# Fitting an antibody to a helical face of SRP19

How does an antibody grip a surface where small hydrophobic patches lie among lysines, arginine and glutamines? Covering the patches is favorable, but polar groups that lose their water need new partners. A largely helical site on the signal recognition particle 19 kDa protein (SRP19) from Sulfolobaceae poses this problem.

Target sequence: MSLRDFEKERVVVWLAYFIAPSRRKGRRFPRLKVTLKDLLDSSKALNLDPLVLEKEHPASKIKGLVAVKKLGSKEATVKAIYQRLKQSPQSGSYRNP

Starting antibody Fv: VH: QVQLQESGPGLVKPSETLSLTCTVSGFTSEYDYYHWVRQAPGKGLEWLGVINLSGTTHYNTPFTSRLTISVDTSKNQFSLKLSSVTAADTAVYYCARENALGFDHWGQGTLVTVSS VL: EIVLTQSPDFQSVTPKEKVTITCRASQSDGGLIHWYQQKPDQSPKLLIKHTSILASGIPSRFSGSGSGTDFTLTINSLEAEDAATYYCQQTDGLPWTFGQGTKLEIK

Folding the sequences together gives this model.
Amino acid sequence: MSLRDFEKERVVVWLAYFIAPSRRKGRRFPRLKVTLKDLLDSSKALNLDPLVLEKEHPASKIKGLVAVKKLGSKEATVKAIYQRLKQSPQSGSYRNP
Amino acid sequence: QVQLQESGPGLVKPSETLSLTCTVSGFTSEYDYYHWVRQAPGKGLEWLGVINLSGTTHYNTPFTSRLTISVDTSKNQFSLKLSSVTAADTAVYYCARENALGFDHWGQGTLVTVSS
Amino acid sequence: EIVLTQSPDFQSVTPKEKVTITCRASQSDGGLIHWYQQKPDQSPKLLIKHTSILASGIPSRFSGSGSGTDFTLTINSLEAEDAATYYCQQTDGLPWTFGQGTKLEIK
Repeated sequence: MSLRDFEKERVVVWLAYFIAPSRRKGRRFPRLKVTLKDLLDSSKALNLDPLVLEKEHPASKIKGLVAVKKLGSKEATVKAIYQRLKQSPQSGSYRNP
Repeated sequence: QVQLQESGPGLVKPSETLSLTCTVSGFTSEYDYYHWVRQAPGKGLEWLGVINLSGTTHYNTPFTSRLTISVDTSKNQFSLKLSSVTAADTAVYYCARENALGFDHWGQGTLVTVSS
Repeated sequence: EIVLTQSPDFQSVTPKEKVTITCRASQSDGGLIHWYQQKPDQSPKLLIKHTSILASGIPSRFSGSGSGTDFTLTINSLEAEDAATYYCQQTDGLPWTFGQGTKLEIK
């Protein structure tokens, strides 16, 4: 894989996309109770070669993101991750909203 | 490299429980997902459910009351139990390994006939 | 539940022609559509994942495209060995579903 292919294939996926309290604060899906570790594990399960960063999301100030290989488009990639997060062993039992 | 093989009885009586095992050989990963899919004679593919190595499952809606999928990691085996079967459950049953949403390895399938 | 409707149900095609099979989803959501080939008495075989990514070992005459609710599998210059039934599958939402299938015969 060339350096150019690597750079074209990565997208940023914020933890806030899944746990933020509102769409204005950065949430993009029905709210989940998941951690940055869950996000990392789901990305690994999808073979997305994730890189973890603990930056704060601008709107919510929620820390955490993964930079992952793209599955076609960013939208498809984030949706695939969302589906895996719903299947995480920790998502339903880890914490209450 | 990964190989899957279904095994179990080919004939099951109505109202009884259909029980199948999928044996997985070759490389496995903690991130692997394993699925059961069936195909009635002359019909299309029907997704039944999924299991991961932690034992977490999701079932297709019509099967939630009758279907149990389980895993035995010490034997690299996944099992399907479908209770209260009828003639409508006659099908070829496949197990498949999923990698990043694609079912890239399938067993050969096993025909299960539900008949008196 | 997301319903996938394929078109056509059946097609008889001359070798070397271009074939297009469509898959329409009941809900627009993403590009998590996969395509499988199944020859008689064989297990399904993954052709394309994520709308357009060719699976390992699949000939380049196969391609996929689409967005929204409309997706296509294209076979450029059909070969005799491509006689099979083709299924689309969505993994955009649980439960995962397959299309009803498109049977392709070579004339």

All structures and binding outcomes here are computed, and none has been measured. HC and LC denote the antibody's heavy and light chains, and numbering is sequential along each chain. Each design modifies the baseline, the best design so far.

In the starting model, HC A100 and L101 cover target L46, while HC E98 and LC D92 form salt bridges with target R84 and K79, respectively.

## Design 1

What does HC Y31F + LC G93L do? Predicted binding is reduced. The tyrosine rests on target D41, K44 and A45, and the glycine grazes target Q83. The variant has no reliable pose, so the lost hydroxyl and the added bulk both remain suspects.

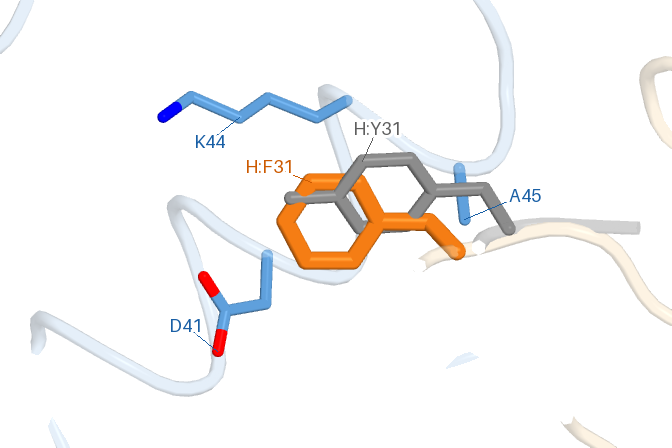
HC Y31F beside target D41, K44 and A45, with the old side chain gray, the new one orange and target residues blue. Here and below, any dashes link polar atoms that lie close in one sampled model; the text goes by what most predictions agree on, which may be fewer bonds.

## Design 2

How does LC I53N fare? It comes out ahead in the prediction and becomes the baseline. Neither side chain at this CDR-L2 position steadily touches the target. Elsewhere, LC L32 leaves target A80, and LC D92 loses its salt bridge to target K79. A polar amide may suit an exposed spot, but the contacts do not explain the gain.

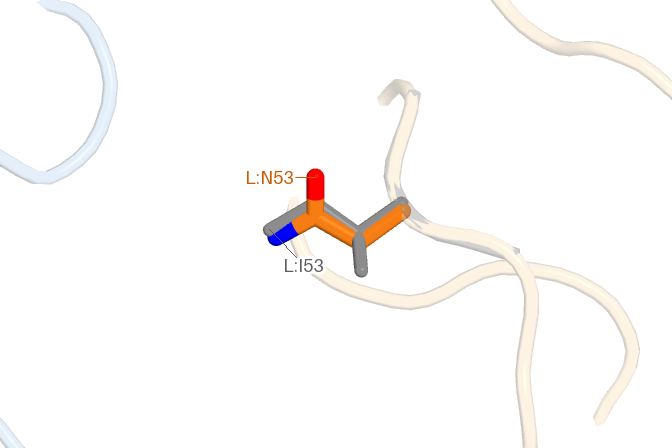
LC I53N, with the old binder laid onto the new pose.

## Design 3

What follows from HC T28S + S29D? Predicted affinity decreases. Neither original CDR-H1 residue holds the target, and the variant cannot be placed confidently, leaving the cause unclear.

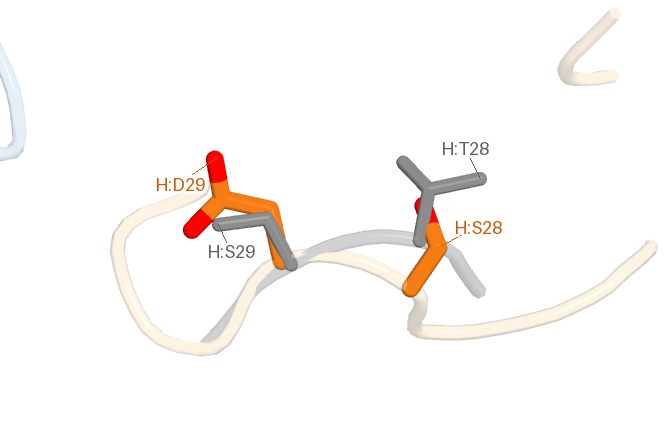
HC T28S and S29D, with no target residue close enough to draw.

## Design 4

Where does HC N99R + LC G30Q land? It scores below the baseline. HC position 99 has no stable contact in either model. The glutamine settles against target A76, and the contacts lost in design 2 return. Arginine may be unwelcome near this basic surface, though its effect is not isolated.

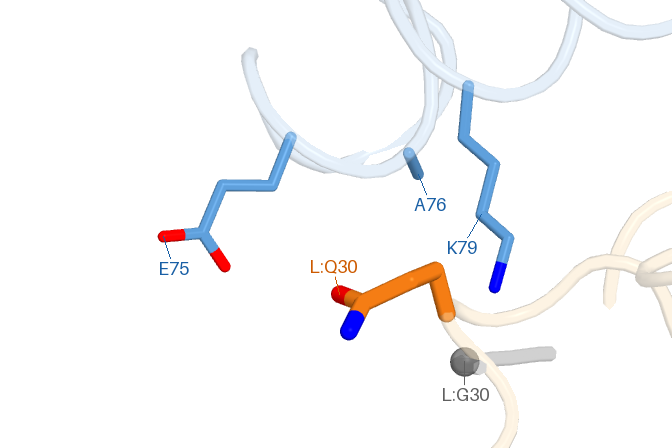
LC G30Q with target E75, A76 and K79.

## Design 5

And LC G30Q + G31L? Predicted affinity increases greatly, and both substitutions are carried forward. Where glycine only brushed target A76, LC Q30 now lies against target F29 and Y82 and makes a backbone hydrogen bond to Q83. LC L31 merely skims target K79 and Q83.

The pose shifts, bringing HC L101 onto target A80 and Q83 and LC L32 onto target K79, while LC D92 loses its backbone bond to target Q83. Replacing flexible glycines may reshape CDR-L1 for a closer fit, but the credit belongs to the pair.

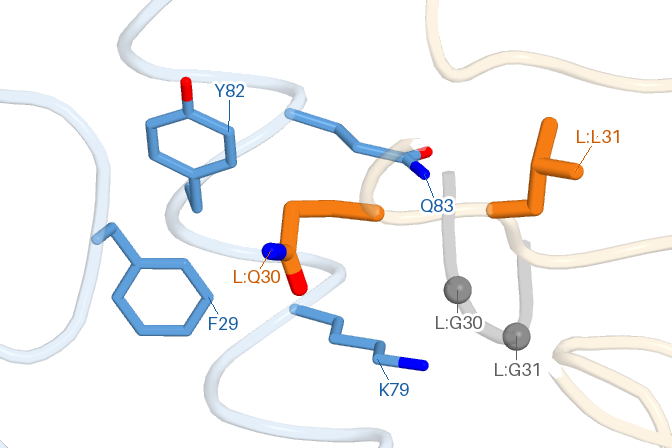
LC G30Q + G31L with target F29, K79, Y82 and Q83, the old binder laid onto the new pose.

## Design 6

What does HC T28S do alone? Predicted binding is essentially unchanged, so the baseline stays. Neither threonine nor serine engages the target, and the methyl group seems dispensable.

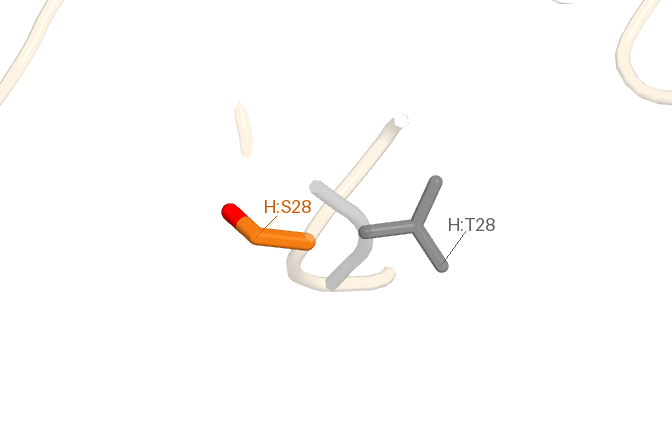
HC T28S, with no target residue within drawing range.

## Design 7

How does HC L101V + LC L94T compare? It falls far behind in the prediction, with no dependable pose. HC L101 in CDR-H3 spans target L46, A80 and Q83, while LC L94 in CDR-L3 leans on target Q87. Shorter, beta-branched side chains may fail to reach these partners.

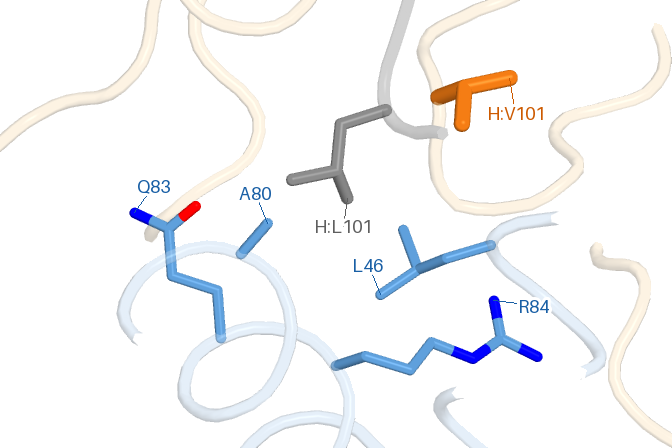
HC L101V with target L46, A80, Q83 and R84.

## Design 8

What happens with LC D92T? It is much less likely to bind, by the model. The CDR-L3 aspartate makes a salt bridge with target K86 and backbone hydrogen bonds to K86 and Q87. Threonine keeps only the backbone bond to K86. The lost charge pairing and Q87 bond probably outweigh a new hydrogen bond from HC Y33 to target S88.

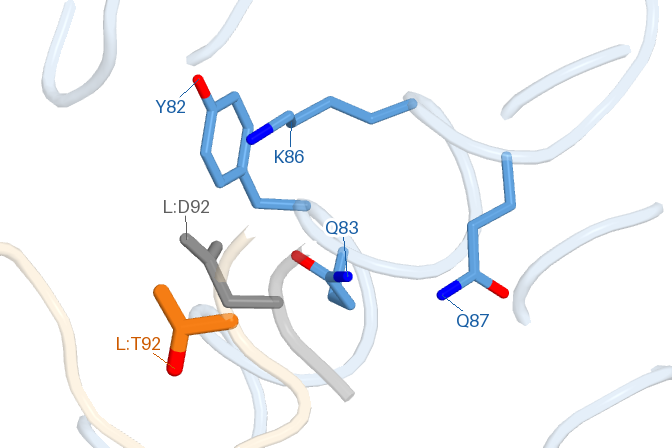
LC D92T with target Y82, Q83, K86 and Q87.

## Design 9

What about HC L101E + LC H50L? Predicted binding is sharply reduced, and no trustworthy pose emerges. Glutamate would put a charge against nonpolar target L46 and A80, where leucine sat. Replacing the CDR-L2 histidine that rests on target L71 may also contribute.

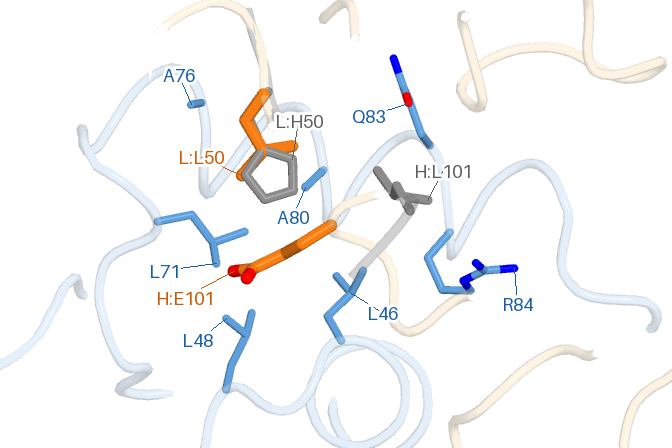
HC L101E + LC H50L laid onto the earlier pose, near target L46, L71, A76, A80 and Q83.

## Design 10

How does the model treat LC N53Q + D92E? The pair scores below the baseline. LC position 53 stays at the fringe of target L71. Glutamate preserves the salt bridge and backbone bond to target K86 and meets Q83, but loses the bond to Q87. Length may therefore matter alongside charge, although the substitutions are not separated.

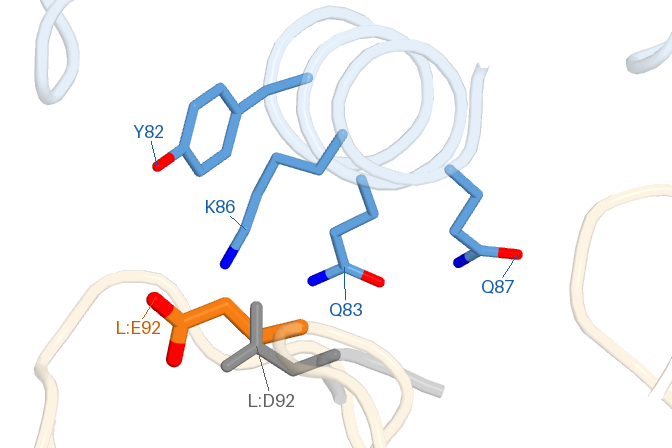
LC D92E with target Y82, Q83, K86 and Q87.

## Design 11

What comes of HC T57A + LC W96A? Predicted affinity decreases steeply, and the pose is uncertain. The CDR-H2 threonine has no lasting contact, whereas the CDR-L3 tryptophan hydrogen-bonds to target Q87. Losing that bond and the bulky ring is the likelier cause.

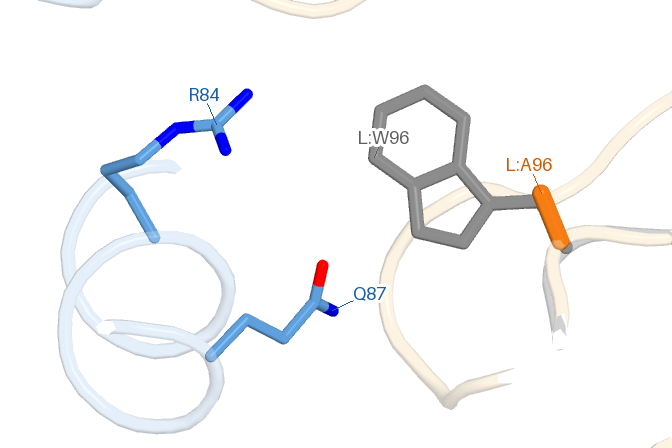
LC W96A laid onto the earlier pose, with target R84 and Q87.

## Design 12

Where does HC L101D + LC D29L stand? It scores far below the baseline and cannot be docked with confidence. LC D29 has no regular target partner, so suspicion falls on HC position 101. Aspartate is short and charged, plausibly a poor match for target L46 and A80.

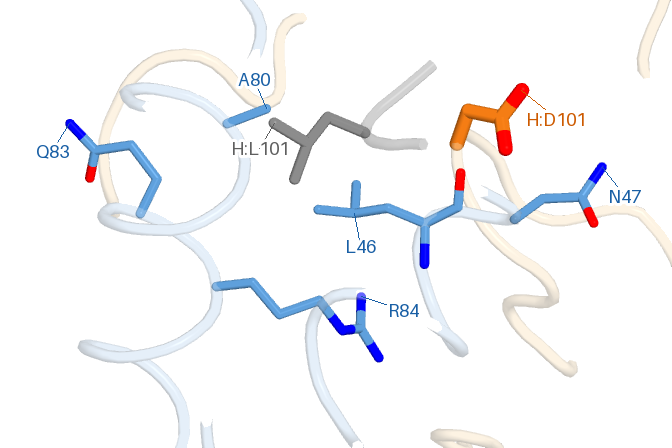
HC L101D with target L46, N47, A80, Q83 and R84.

## Design 13

What is the effect of HC Y31D + LC Q30V? The model finds binding far less likely and offers no firm pose. The pair removes a ring lying on target K44 and A45 and a glutamine reaching target F29, Y82 and Q83. Either shorter replacement could leave a gap.

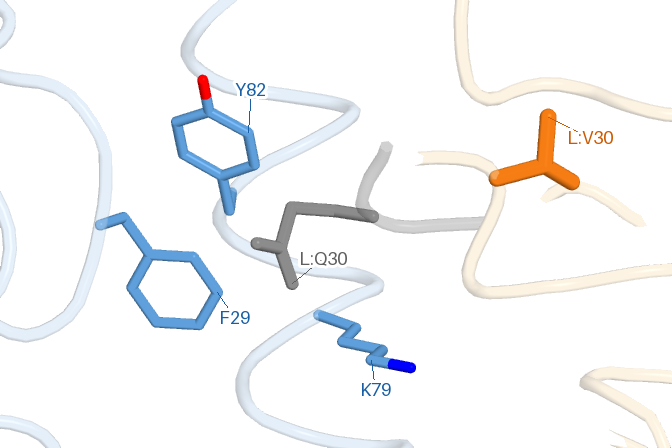
LC Q30V laid onto the earlier pose, with target F29, K79 and Y82.

## Design 14

How does LC T91I turn out? It comes out far behind in the prediction. This CDR-L3 position keeps its backbone bond to target Q87, but isoleucine lacks a hydroxyl and loses the hydrogen bond to target Q83. The pose shifts, separating HC T56, HC L101 and LC L32 from target P89, Q83 and A76, respectively. LC D92 picks up Q83, apparently without making up the loss.

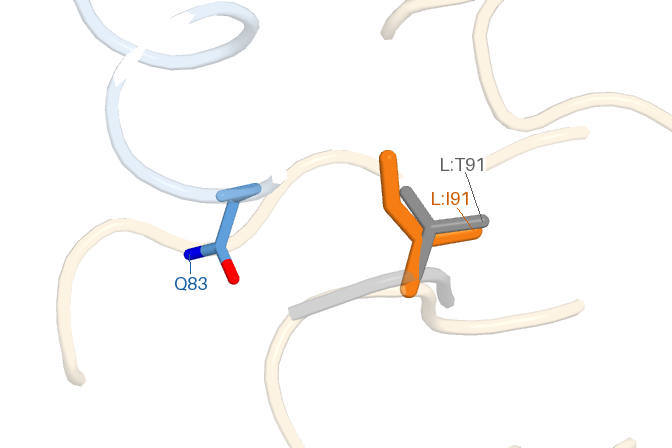
LC T91I with target Q83.

## Design 15

What does HC S29D + G102A bring? Predicted binding is improved, making this the baseline. Neither position contacts the target steadily, before or after. However, HC A100 gains target L71, and HC Y31 moves from target K44 and A45 to N47. Alanine might steady CDR-H3, or aspartate might complement the target's positive charge. Neither is isolated, and S29D also appeared in the losing design 3.

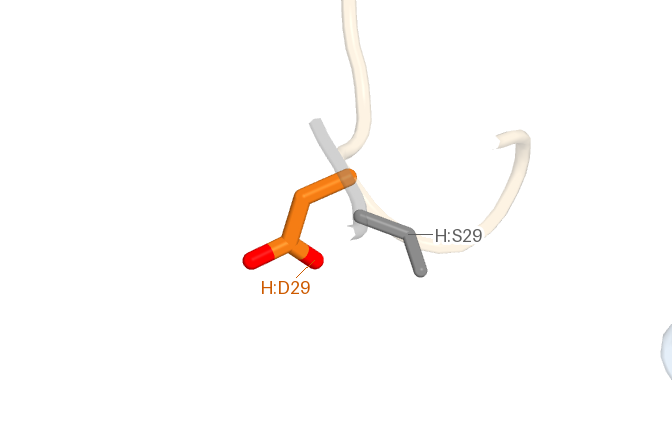
HC S29D, with no target residue near enough to show.

## Design 16

And HC N99D + LC H50M? Predicted affinity decreases greatly. Methionine keeps target L71 and adds A80, but aspartate loses the asparagine's hydrogen bond to target N47. HC A100 also leaves target L46 and L71, and HC Y31 returns to its earlier partners. Aspartate's side chain cannot donate a hydrogen bond, which may unsettle CDR-H3, though methionine could share the blame.

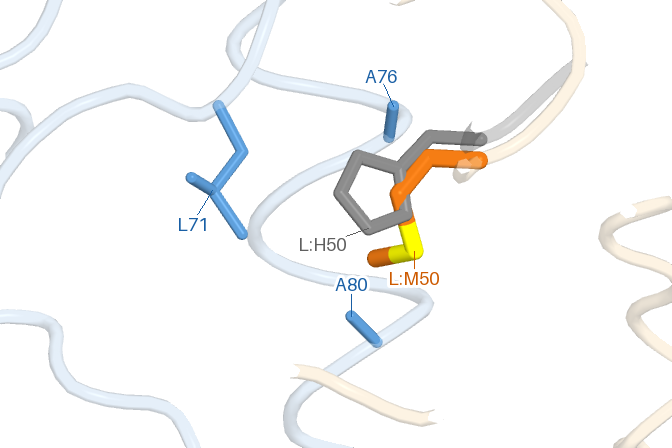
LC H50M with target L71, A76 and A80.

## Design 17

How does LC T91I behave on this baseline? It again scores far lower. The hydrogen bond to target Q83 disappears and the pose shifts, now breaking the salt bridge between HC E98 and target R84. New bonds from HC Y33 to target R84 and LC D92 to target Q83 do not rescue it. The repeat suggests that threonine's small, polar side chain helps set the pose.

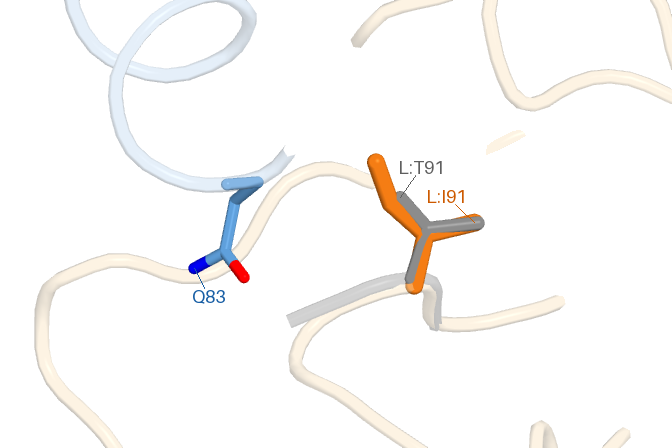
LC T91I beside target Q83.

## Design 18

What results from LC L32I + N53M? Predicted binding is much reduced. Isoleucine retains target K79, A80 and Q83 but loses A76. Methionine settles on target L71, which asparagine only grazed, while HC A100 loses L71 and HC Y31 leaves target N47. Altered branching or competition for L71 could be responsible.

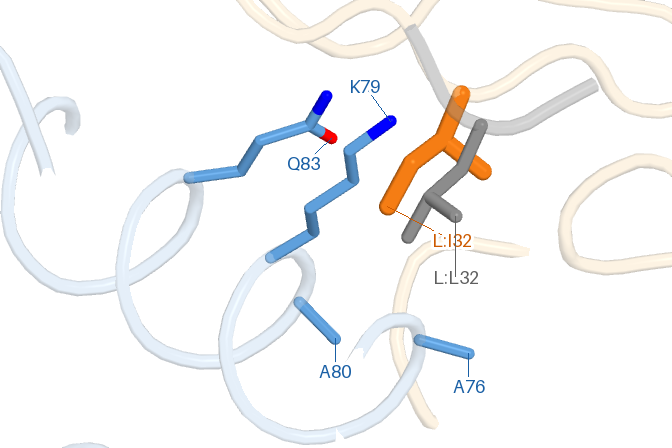
LC L32I with target A76, K79, A80 and Q83.

## What this target wants

Design 15 is the best overall, far ahead of the start in the prediction and with a confidently modelled interface. It carries HC S29D + G102A and LC G30Q + G31L + I53N.

Final sequence: VH: QVQLQESGPGLVKPSETLSLTCTVSGFTDEYDYYHWVRQAPGKGLEWLGVINLSGTTHYNTPFTSRLTISVDTSKNQFSLKLSSVTAADTAVYYCARENALAFDHWGQGTLVTVSS VL: EIVLTQSPDFQSVTPKEKVTITCRASQSDQLLIHWYQQKPDQSPKLLIKHTSNLASGIPSRFSGSGSGTDFTLTINSLEAEDAATYYCQQTDGLPWTFGQGTKLEIK

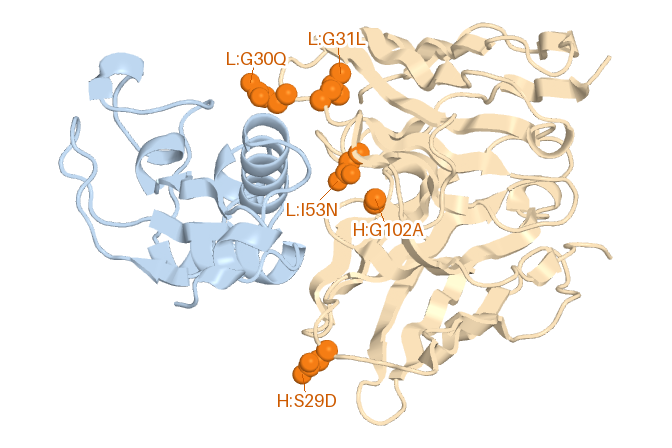
The final complex, with the target pale blue, the binder pale orange and side chains that differ from the start as orange spheres.

The predictions favor a nonpolar center: leucine at HC 101 over target L46 and A80, alanine at HC 100 against target L46 and L71, and leucine at LC 32 along target A76 and A80. Beside it, a long glutamine at LC 30 reaches target F29 and Y82.

Around that center, they favor closely matched polar partners. Acidic HC E98 and LC D92 pair with target R84 and K86, while LC T91, LC W96 and HC N99 hydrogen-bond to target Q83, Q87 and N47, respectively. Positions without steady contacts matter too, as asparagine at LC 53 shows.

The clearest things to avoid are trading the hydroxyl at LC 91 for hydrophobic bulk and removing the acid at LC 92. On evidence from paired substitutions only, the predictions also disfavor shortening or charging HC L101 and trimming LC W96.